# An antibody Fv against a winged helix-turn-helix protein

Let's begin with the surface that the antibody covered. It spanned two helices and their neighbouring loops on a winged helix-turn-helix domain-containing protein from Bacteroidaceae. One helix offered glutamates, the other an arginine and an asparagine, and the loops added tyrosines, lysines and a histidine.

The target, possibly one domain of the protein: MTLHEAMIEVLKEKKSPMTTKEIAEQLNQNKLYEKKDKSPIKASQIQIRAYNYKHLFVMEGNNISLKSN

The starting Fv: VH: QVQLQQPGSELVRPGASVKLSCKASGYILISPEVHWVKQRPGQGLEWIGNIETNDNKINYNEKFKRKATLTVDTSSNTAYMELSSLTSEDSAVYFCTVSDNFYWGQGTSVTVSS VL: DVVMTQTPLSLPVSLGDQASISCRSSQSLYNSLPKLFLHWYLQKPGQSPKLLIYKVSTRYSGVPDRFSGSGSGTDFTLKISRVEAEDLGVYFCSQALNGRATFGGGTKLEIK

Here is the predicted structure of the unmutated complex.
């Protein structure tokens, strides 16, 4: 599972926008995505991934939601 | 606007190695997922692998596991693929893509010639 | 890995015809994600693939509305309502579930 796939799963379960920090905390808890070195996922990594995948995510400040089709 | 810049062509000798570059603009390679794709003349598209540089995860198509080495240089915002032990079977166009194949480079035509 | 089977391999048409291209996946994509990574491309000779449709049915910027995508589960379709000369070339579908991309074999849209 990729980081953006795991982000989508968390946002689908929540059914509402989440902050970058909230998404990182949820992923560090549920382990849907893990770094190779097992270090914690940071809010900045969530922000960059959402920026790079604008066809999947909407960013409003630190809040991320799924882009509706 | 995302742009992926690749050199147009590389001429290399059999048995040598070549390192292909993919320079990104409008896309942040600090936490990327970069794919590389092979296309032989008149053939379909073959996925080589991807790299997630933030966590150093590299996924290869098994066919290319001993052929390709993927890296990223975040300071230059450039992804690389090194192809080793080149043969005529490696003569192809090689594309980089990002955002799960949403954005494509123009491709580098590699010719392996004795 | 997910195998993408694309039919037909060649599709001869007259200008103005409707064209339909099928892409089938070897497994149902993960329930939460299947539509997000199913894309269609047109590749013209000497060029890179150009994105036409993403997320099964969303047209990319600048793509004419004569192109439409549909499908679910394992079966996906690209339709061209009235083929124009600029539409000729090779069409590919793709998926990228779990970051592992696979491509259909291609469909050459060509004049009869």
């Amino acid at each position: 599972m990729t980081l953006h796939e795991a982000m989508i799963e968390v946002l689908k379960e929540k059914k509402s926008p989440m902050t970058t920090k909230e998404i990182a905390e949820q992923l560090n808890q549920n382990k849907l995505y893990e770094k190779k070195d097992k270090s914690p996922i940071k809010a900045s990594q969530i922000q960059i991934r959402a920026y790079n995948y604008k066809h999947l995510f909407v960013m409003e400040g630190n809040n991320i939601s799924l882009k509706s089709n | 606007q995302v742009q992926l810049q690749q050199p147009g062509s590389e001429l290399v000798r059999p048995g040598a190695s070549v390192k292909l570059s993919c320079k990104a603009s409008g896309y942040i390679l600090i936490s990327p997922e970069v794919h590389w794709v092979k296309q032989r003349p008149g053939q379909g598209l073959e996925w080589i692998g991807n790299i997630e540089t933030n966590d150093n995860k590299i996924n290869y198509n098994e066919k290319f596991k001993r052929k390709a080495t993927l890296t990223v240089d975040t300071s230059s915002n450039t992804a690389y693929m090194e192809l080793s032990s080149l043969t005529s079977e490696d003569s192809a166009v090689y594309f980089c893509t990002v955002s799960d194949n949403f954005y494509w480079g123009q491709g580098t035509s590699v010719t392996v010639s004795s | 890995d997910v195998v993408m089977t694309q039919t037909p391999l060649s599709l001869p048409v007259s200008l103005g015809d409707q064209a339909s291209i099928s892409c089938r996946s070897s497994q149902s994509l993960y329930n939460s994600l299947p539509k997000l990574f199913l894309h269609w491309y047109l590749q013209k000779p000497g060029q890179s693939p150009k994105l036409l449709i993403y997320k099964v049915s969303t047209r990319y910027s600048g793509v004419p509305d004569r192109f439409s995508g549909s499908g679910s589960g394992t079966d996906f379709t690209l339709k061209i309502s009235r083929v124009e000369a600029e539409d000729l070339g090779v069409y590919f579908c793709s998926q990228a579930l779990n970051g592992r991309a696979t491509f259909g074999g291609g469909t050459k849209l060509e004049i009869k």

All the structures and binding outcomes here were predictions, with no experimental measurements behind them. Numbering runs sequentially along each chain, and I'll mark antibody residues VH or VL. In each round, a script made substitutions in the best design so far, and the variant was compared with that design.

## 1. VH S31R

We started with VH S31R, in CDR-H1. The serine lay against target I48, and its backbone hydrogen-bonded to target R49.

Predicted binding was severely impaired, and the variant could not be placed reliably on the target. A long, positive side chain probably fitted badly so close to R49.

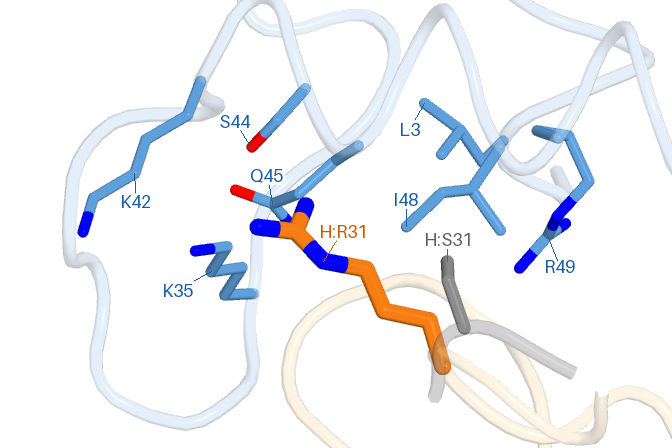
VH S31R laid onto the earlier design's pose near target Q45, I48 and R49, with the old side chain gray, the new one orange and target residues blue. These views use one predicted model apiece and draw its polar contacts as dashes; only those that persist from model to model count as bonds in the text.

## 2. VL L33K and G99Y

Next came VL L33K and G99Y. The leucine rested on target E5 and I8, while the glycine only brushed target T2 and E5.

The predicted binding call was a loss. Yet the lysine kept the leucine's contacts and added a salt bridge to target E9, and the tyrosine met target M1 and T2, hydrogen-bonding to the M1 backbone. These contacts did not explain the loss, and neither substitution was isolated.

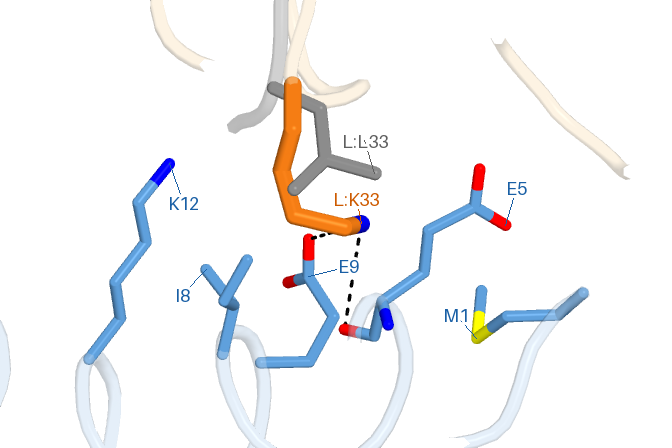
VL L33K beside target E5, I8, E9 and K12.

## 3. VH G26A with VL Y30F and S32A

This round combined VH G26A with VL Y30F and S32A. The glycine grazed target Y51, and the tyrosine grazed target E9. The serine hydrogen-bonded to E9 and touched target K12.

The computed call here was worse. None of the new residues held a steady contact, and VH D55 lost its hydrogen bond to target Y33, although VH D100 gained one to target H55. Removing the serine hydroxyl from beside charged partners was one plausible cost.

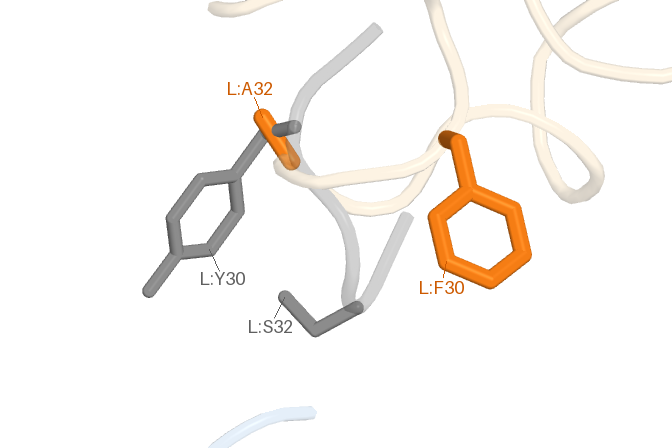
VL S32A and Y30F, with the old binder laid onto the new pose and no target residue close enough to draw.

## 4. VH S99A and VL L97F

Here the substitutions were VH S99A and VL L97F, one in each CDR3. The serine hydrogen-bonded to the backbone of target N52 and lay against target Y53. The leucine hardly reached target E5.

The variant was predicted to outperform the best design so far, and both substitutions were carried forward. The alanine gave up the hydrogen bond but stayed against Y53, and the phenylalanine settled onto E5. VL L33 also reached target E9, and VL F37 reached target L56. Fuller packing may have outweighed the lost bond, though I can't divide the credit.

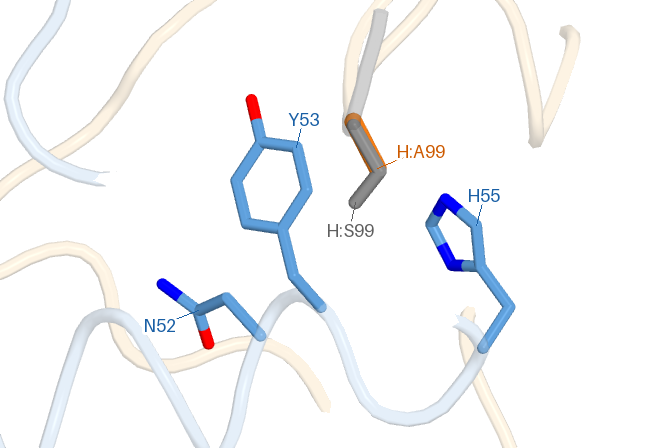
VH S99A beside target N52, Y53 and H55.

## 5. VH E33V and F102H

Then came VH E33V and F102H. The glutamate hydrogen-bonded to target Y53, and the phenylalanine leaned on target H55.

The model said this pair weakened the interface. The histidine still met H55, but the valine only skimmed target H4, R49 and Y53. Losing a hydrogen-bonding acid near R49 was a likely cost, though the more polar ring could also have mattered.

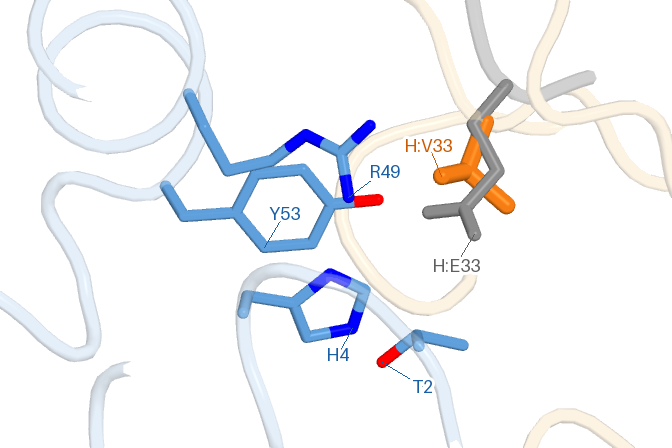
VH E33V among target H4, R49 and Y53.

## 6. VH I28T and E52Q with VL L36F

This variant carried VH I28T, VH E52Q and VL L36F. The isoleucine touched target I48 and Y51, with a backbone hydrogen bond to target N52. The glutamate formed a salt bridge with target R49, and the leucine sat against target I8.

Predicted affinity fell sharply, and no dependable binding arrangement emerged. Glutamine could not have kept the salt bridge, and phenylalanine may have crowded I8, but these remained guesses.

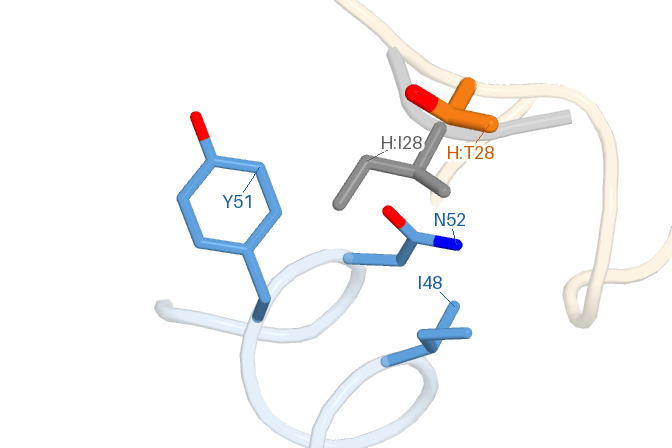
VH I28T laid onto the earlier design's pose beside target I48, Y51 and N52.

## 7. VH I28T and N56S with VL Y54A

VH I28T appeared again, now with VH N56S and VL Y54A. The isoleucine had the contacts I just described, the asparagine grazed target K36, and the framework tyrosine lay against target H55.

Modelled binding was impaired. The threonine kept target I48 and N52 but lost Y51, the serine still grazed K36, and the alanine fell short of H55. Reduced packing probably contributed. Since this variant did hold a pose, VH I28T alone seemed unlikely to explain the previous round.

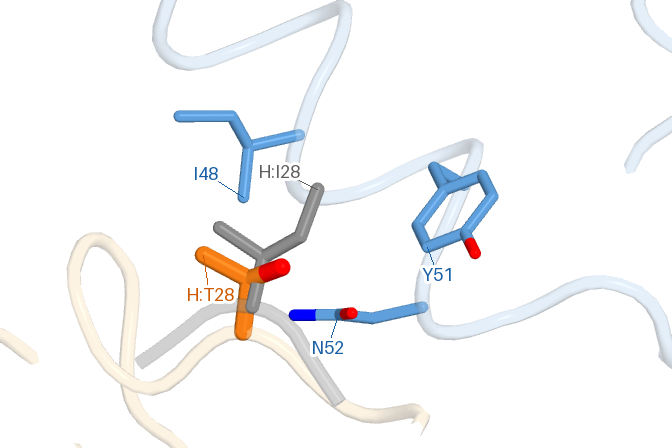
VH I28T beside target I48, Y51 and N52.

## 8. VL F97M

VL F97M came on its own, replacing the ring that rested on target E5.

The predicted call was a loss. Methionine made only glancing contact with E5, much as the original leucine had. That suggested a broad, rigid ring covered the glutamate better than an aliphatic chain.

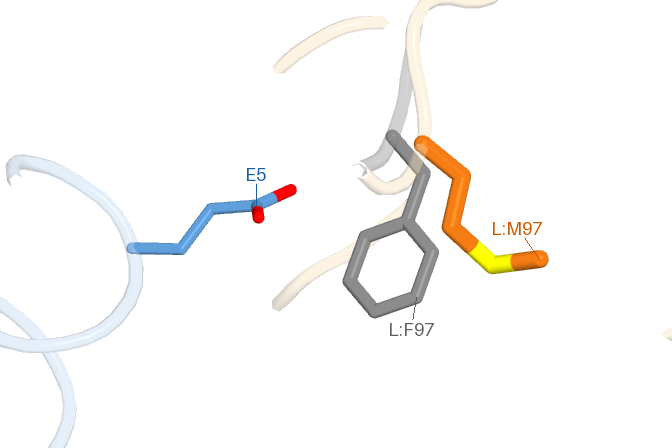
VL F97M beside target E5.

## 9. VH D100Y

VH D100Y changed CDR-H3. The aspartate hydrogen-bonded to target H4, while sitting near the like charge of target E5.

The computed verdict was far worse, with no trustworthy placement on the target. Whatever relief came from removing the charge, tyrosine was probably too bulky here and may have disrupted the bond to H4.

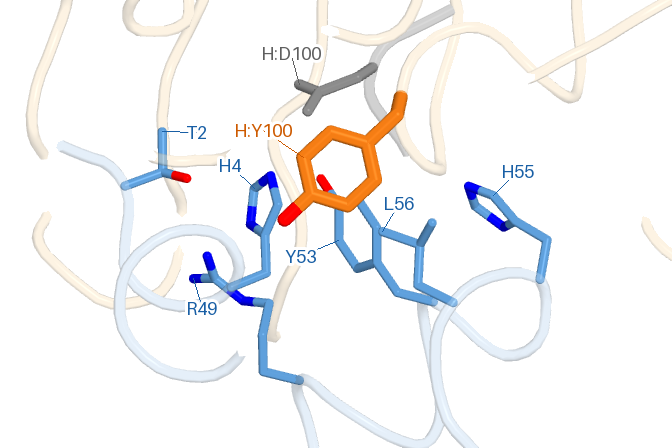
VH D100Y laid onto the earlier design's pose among target H4, Y53, H55 and L56.

## 10. VL G99S

VL G99S revisited the glycine that brushed target T2 and E5.

In the prediction, this variant performed worse than the best design so far. Serine brushed the same residues, so contacts offered no explanation. Both variants replacing this glycine had lost ground, perhaps because the loop needed its backbone freedom.

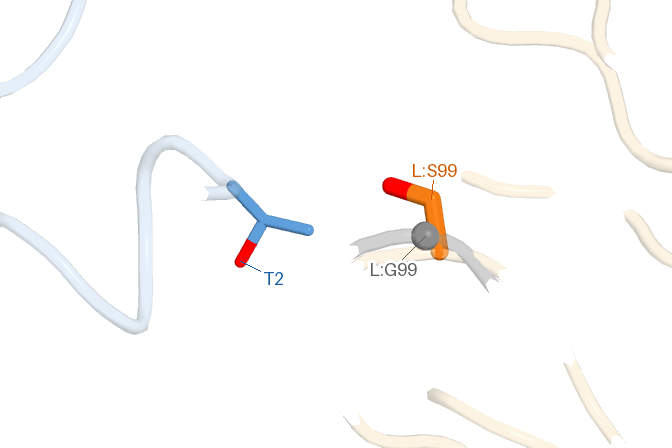
VL G99S beside target T2.

## 11. VH N54L

VH N54L changed a CDR-H2 asparagine that made only faint contact with target K35 and Q45.

The model said it strengthened the interface, and the leucine was carried forward. It nestled against target Y33, K35 and Q45, where an aromatic ring and the carbon stretches of polar side chains probably suited a hydrophobic partner. Nearby, VH D55 traded its hydrogen bond with Y33 for one with the backbone of target K36, while VH I30 lost touch with target I48.

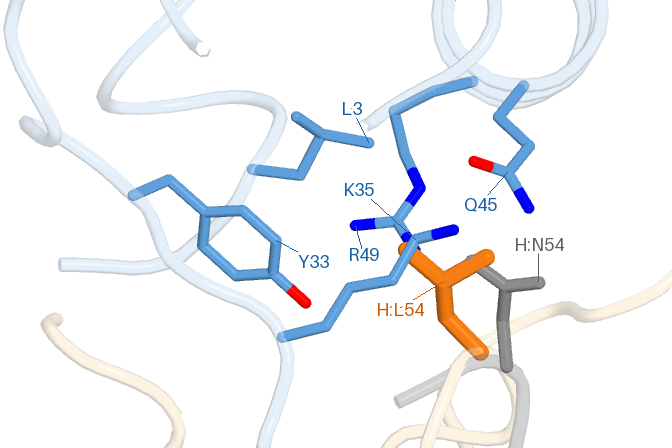
VH N54L among target Y33, K35 and Q45.

## 12. VH L54I and VL N98V

Next were VH L54I and VL N98V. The leucine met target Y33, K35 and Q45. The asparagine hydrogen-bonded to the backbone of target M1, and its own backbone bonded to target E5.

The result was a large loss in predicted affinity. Isoleucine kept the leucine's partners, while valine kept the E5 bond but lost the one to M1. That made the missing amide a suspect, although either new side chain, branched close to the backbone, could have strained its loop.

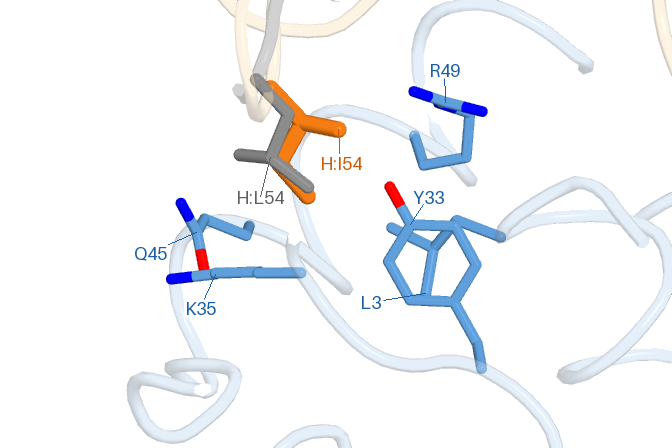
VH L54I among target Y33, K35 and Q45.

## 13. VH I28W, L29F and D100S

This round brought VH I28W, L29F and D100S. By now the isoleucine only skimmed target Y51 and N52, the leucine lay against N52, and the aspartate still bonded to target H4 near E5.

Predicted binding was greatly impaired. Tryptophan met Y51 and made a backbone hydrogen bond to N52, phenylalanine held no lasting contact, and serine kept the H4 bond. The contacts hardly accounted for so large a drop; adjacent aromatics may have distorted CDR-H1.

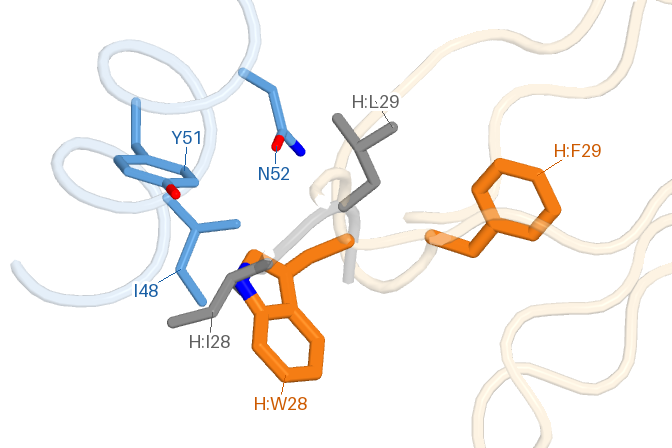
VH I28W and L29F near target I48, Y51 and N52, with the old binder laid onto the new pose.

## 14. VH I30L

VH I30L replaced an isoleucine that no longer had a steady partner on the target.

The modelled call was a loss. The leucine reached target I48, and VH L54 picked up target L3, so the contacts left this outcome unexplained.

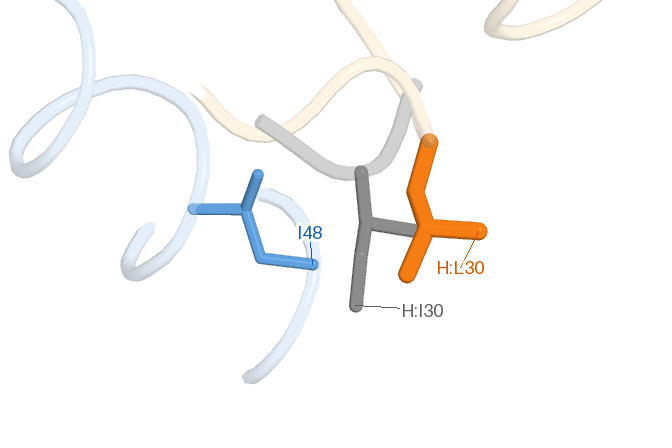
VH I30L beside target I48.

## 15. VH S31N, P32T and E52D

Here we had VH S31N, P32T and E52D. The serine now only grazed target R49 and N52, the proline grazed N52, and the glutamate held its salt bridge to R49.

The computed call was better, and the substitutions were kept together. The asparagine lay against target I48 and R49 and hydrogen-bonded to R49 and the backbone of target Q45, while its own backbone bonded to R49 and N52. The aspartate preserved the salt bridge, and the threonine touched the target only lightly.

VH Y27 and I30 also gained hydrogen bonds to N52, though VH D100 lost its bond to target H4. A compact, neutral amide plausibly fitted where arginine had not, and removing proline may have let the loop settle, but no substitution was isolated.

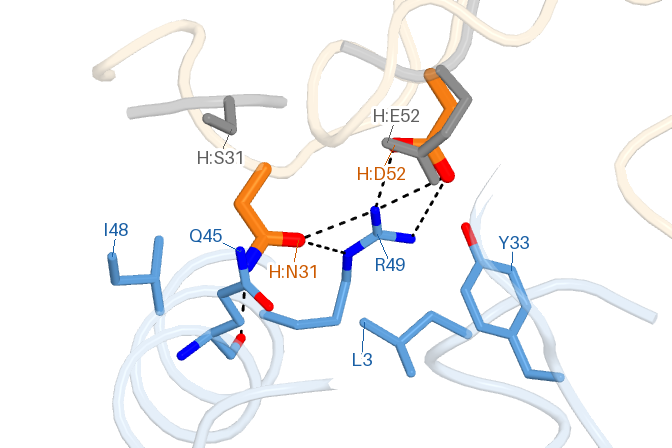
VH S31N and E52D near target Y33, Q45, I48 and R49.

## What the predictions favored

That last variant was the best overall, with a confidently modelled interface and far better predicted binding than the start. It carried VH S31N, P32T, E52D, N54L and S99A, plus VL L97F.

The final Fv: VH: QVQLQQPGSELVRPGASVKLSCKASGYILINTEVHWVKQRPGQGLEWIGNIDTLDNKINYNEKFKRKATLTVDTSSNTAYMELSSLTSEDSAVYFCTVADNFYWGQGTSVTVSS VL: DVVMTQTPLSLPVSLGDQASISCRSSQSLYNSLPKLFLHWYLQKPGQSPKLLIYKVSTRYSGVPDRFSGSGSGTDFTLKISRVEAEDLGVYFCSQAFNGRATFGGGTKLEIK

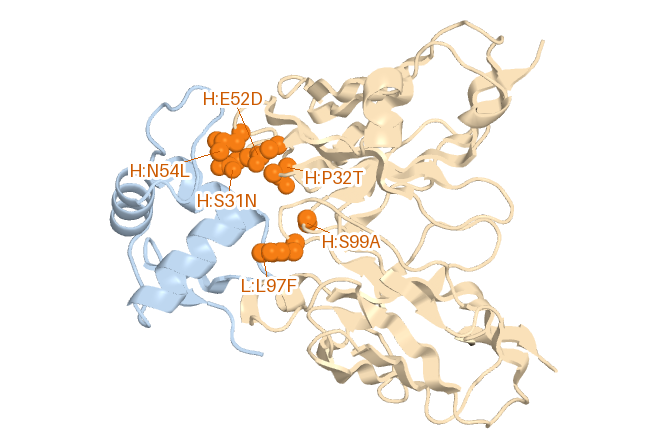
The whole final complex, with the target pale blue, the binder pale orange and side chains that differ from the start as orange spheres.

So what did this target want? Around target R49 and N52, the predictions favored an acid at VH 52 and, as part of a combined change, a compact amide at VH 31, supported by CDR-H1 backbone hydrogen bonds. Against target Y33, K35 and Q45, they favored leucine at VH 54.

Along the helix bearing target H4, E5 and I8, they favored a ring at VL 97, with hydrophobic VL L33, L36 and F37 retained. Polar VL S32 and N98 bonded to target K12 and M1, while VH D100, VH F102 and VL Y54 surrounded target H55. Several of these were changed only in combination or never, so their individual importance stayed uncertain.

The predictions argued against arginine at VH 31, tyrosine at VH 100, leucine at VH 30 and replacing VL G99. They also warned against trusting an added contact, since several variants gained one and still lost predicted affinity.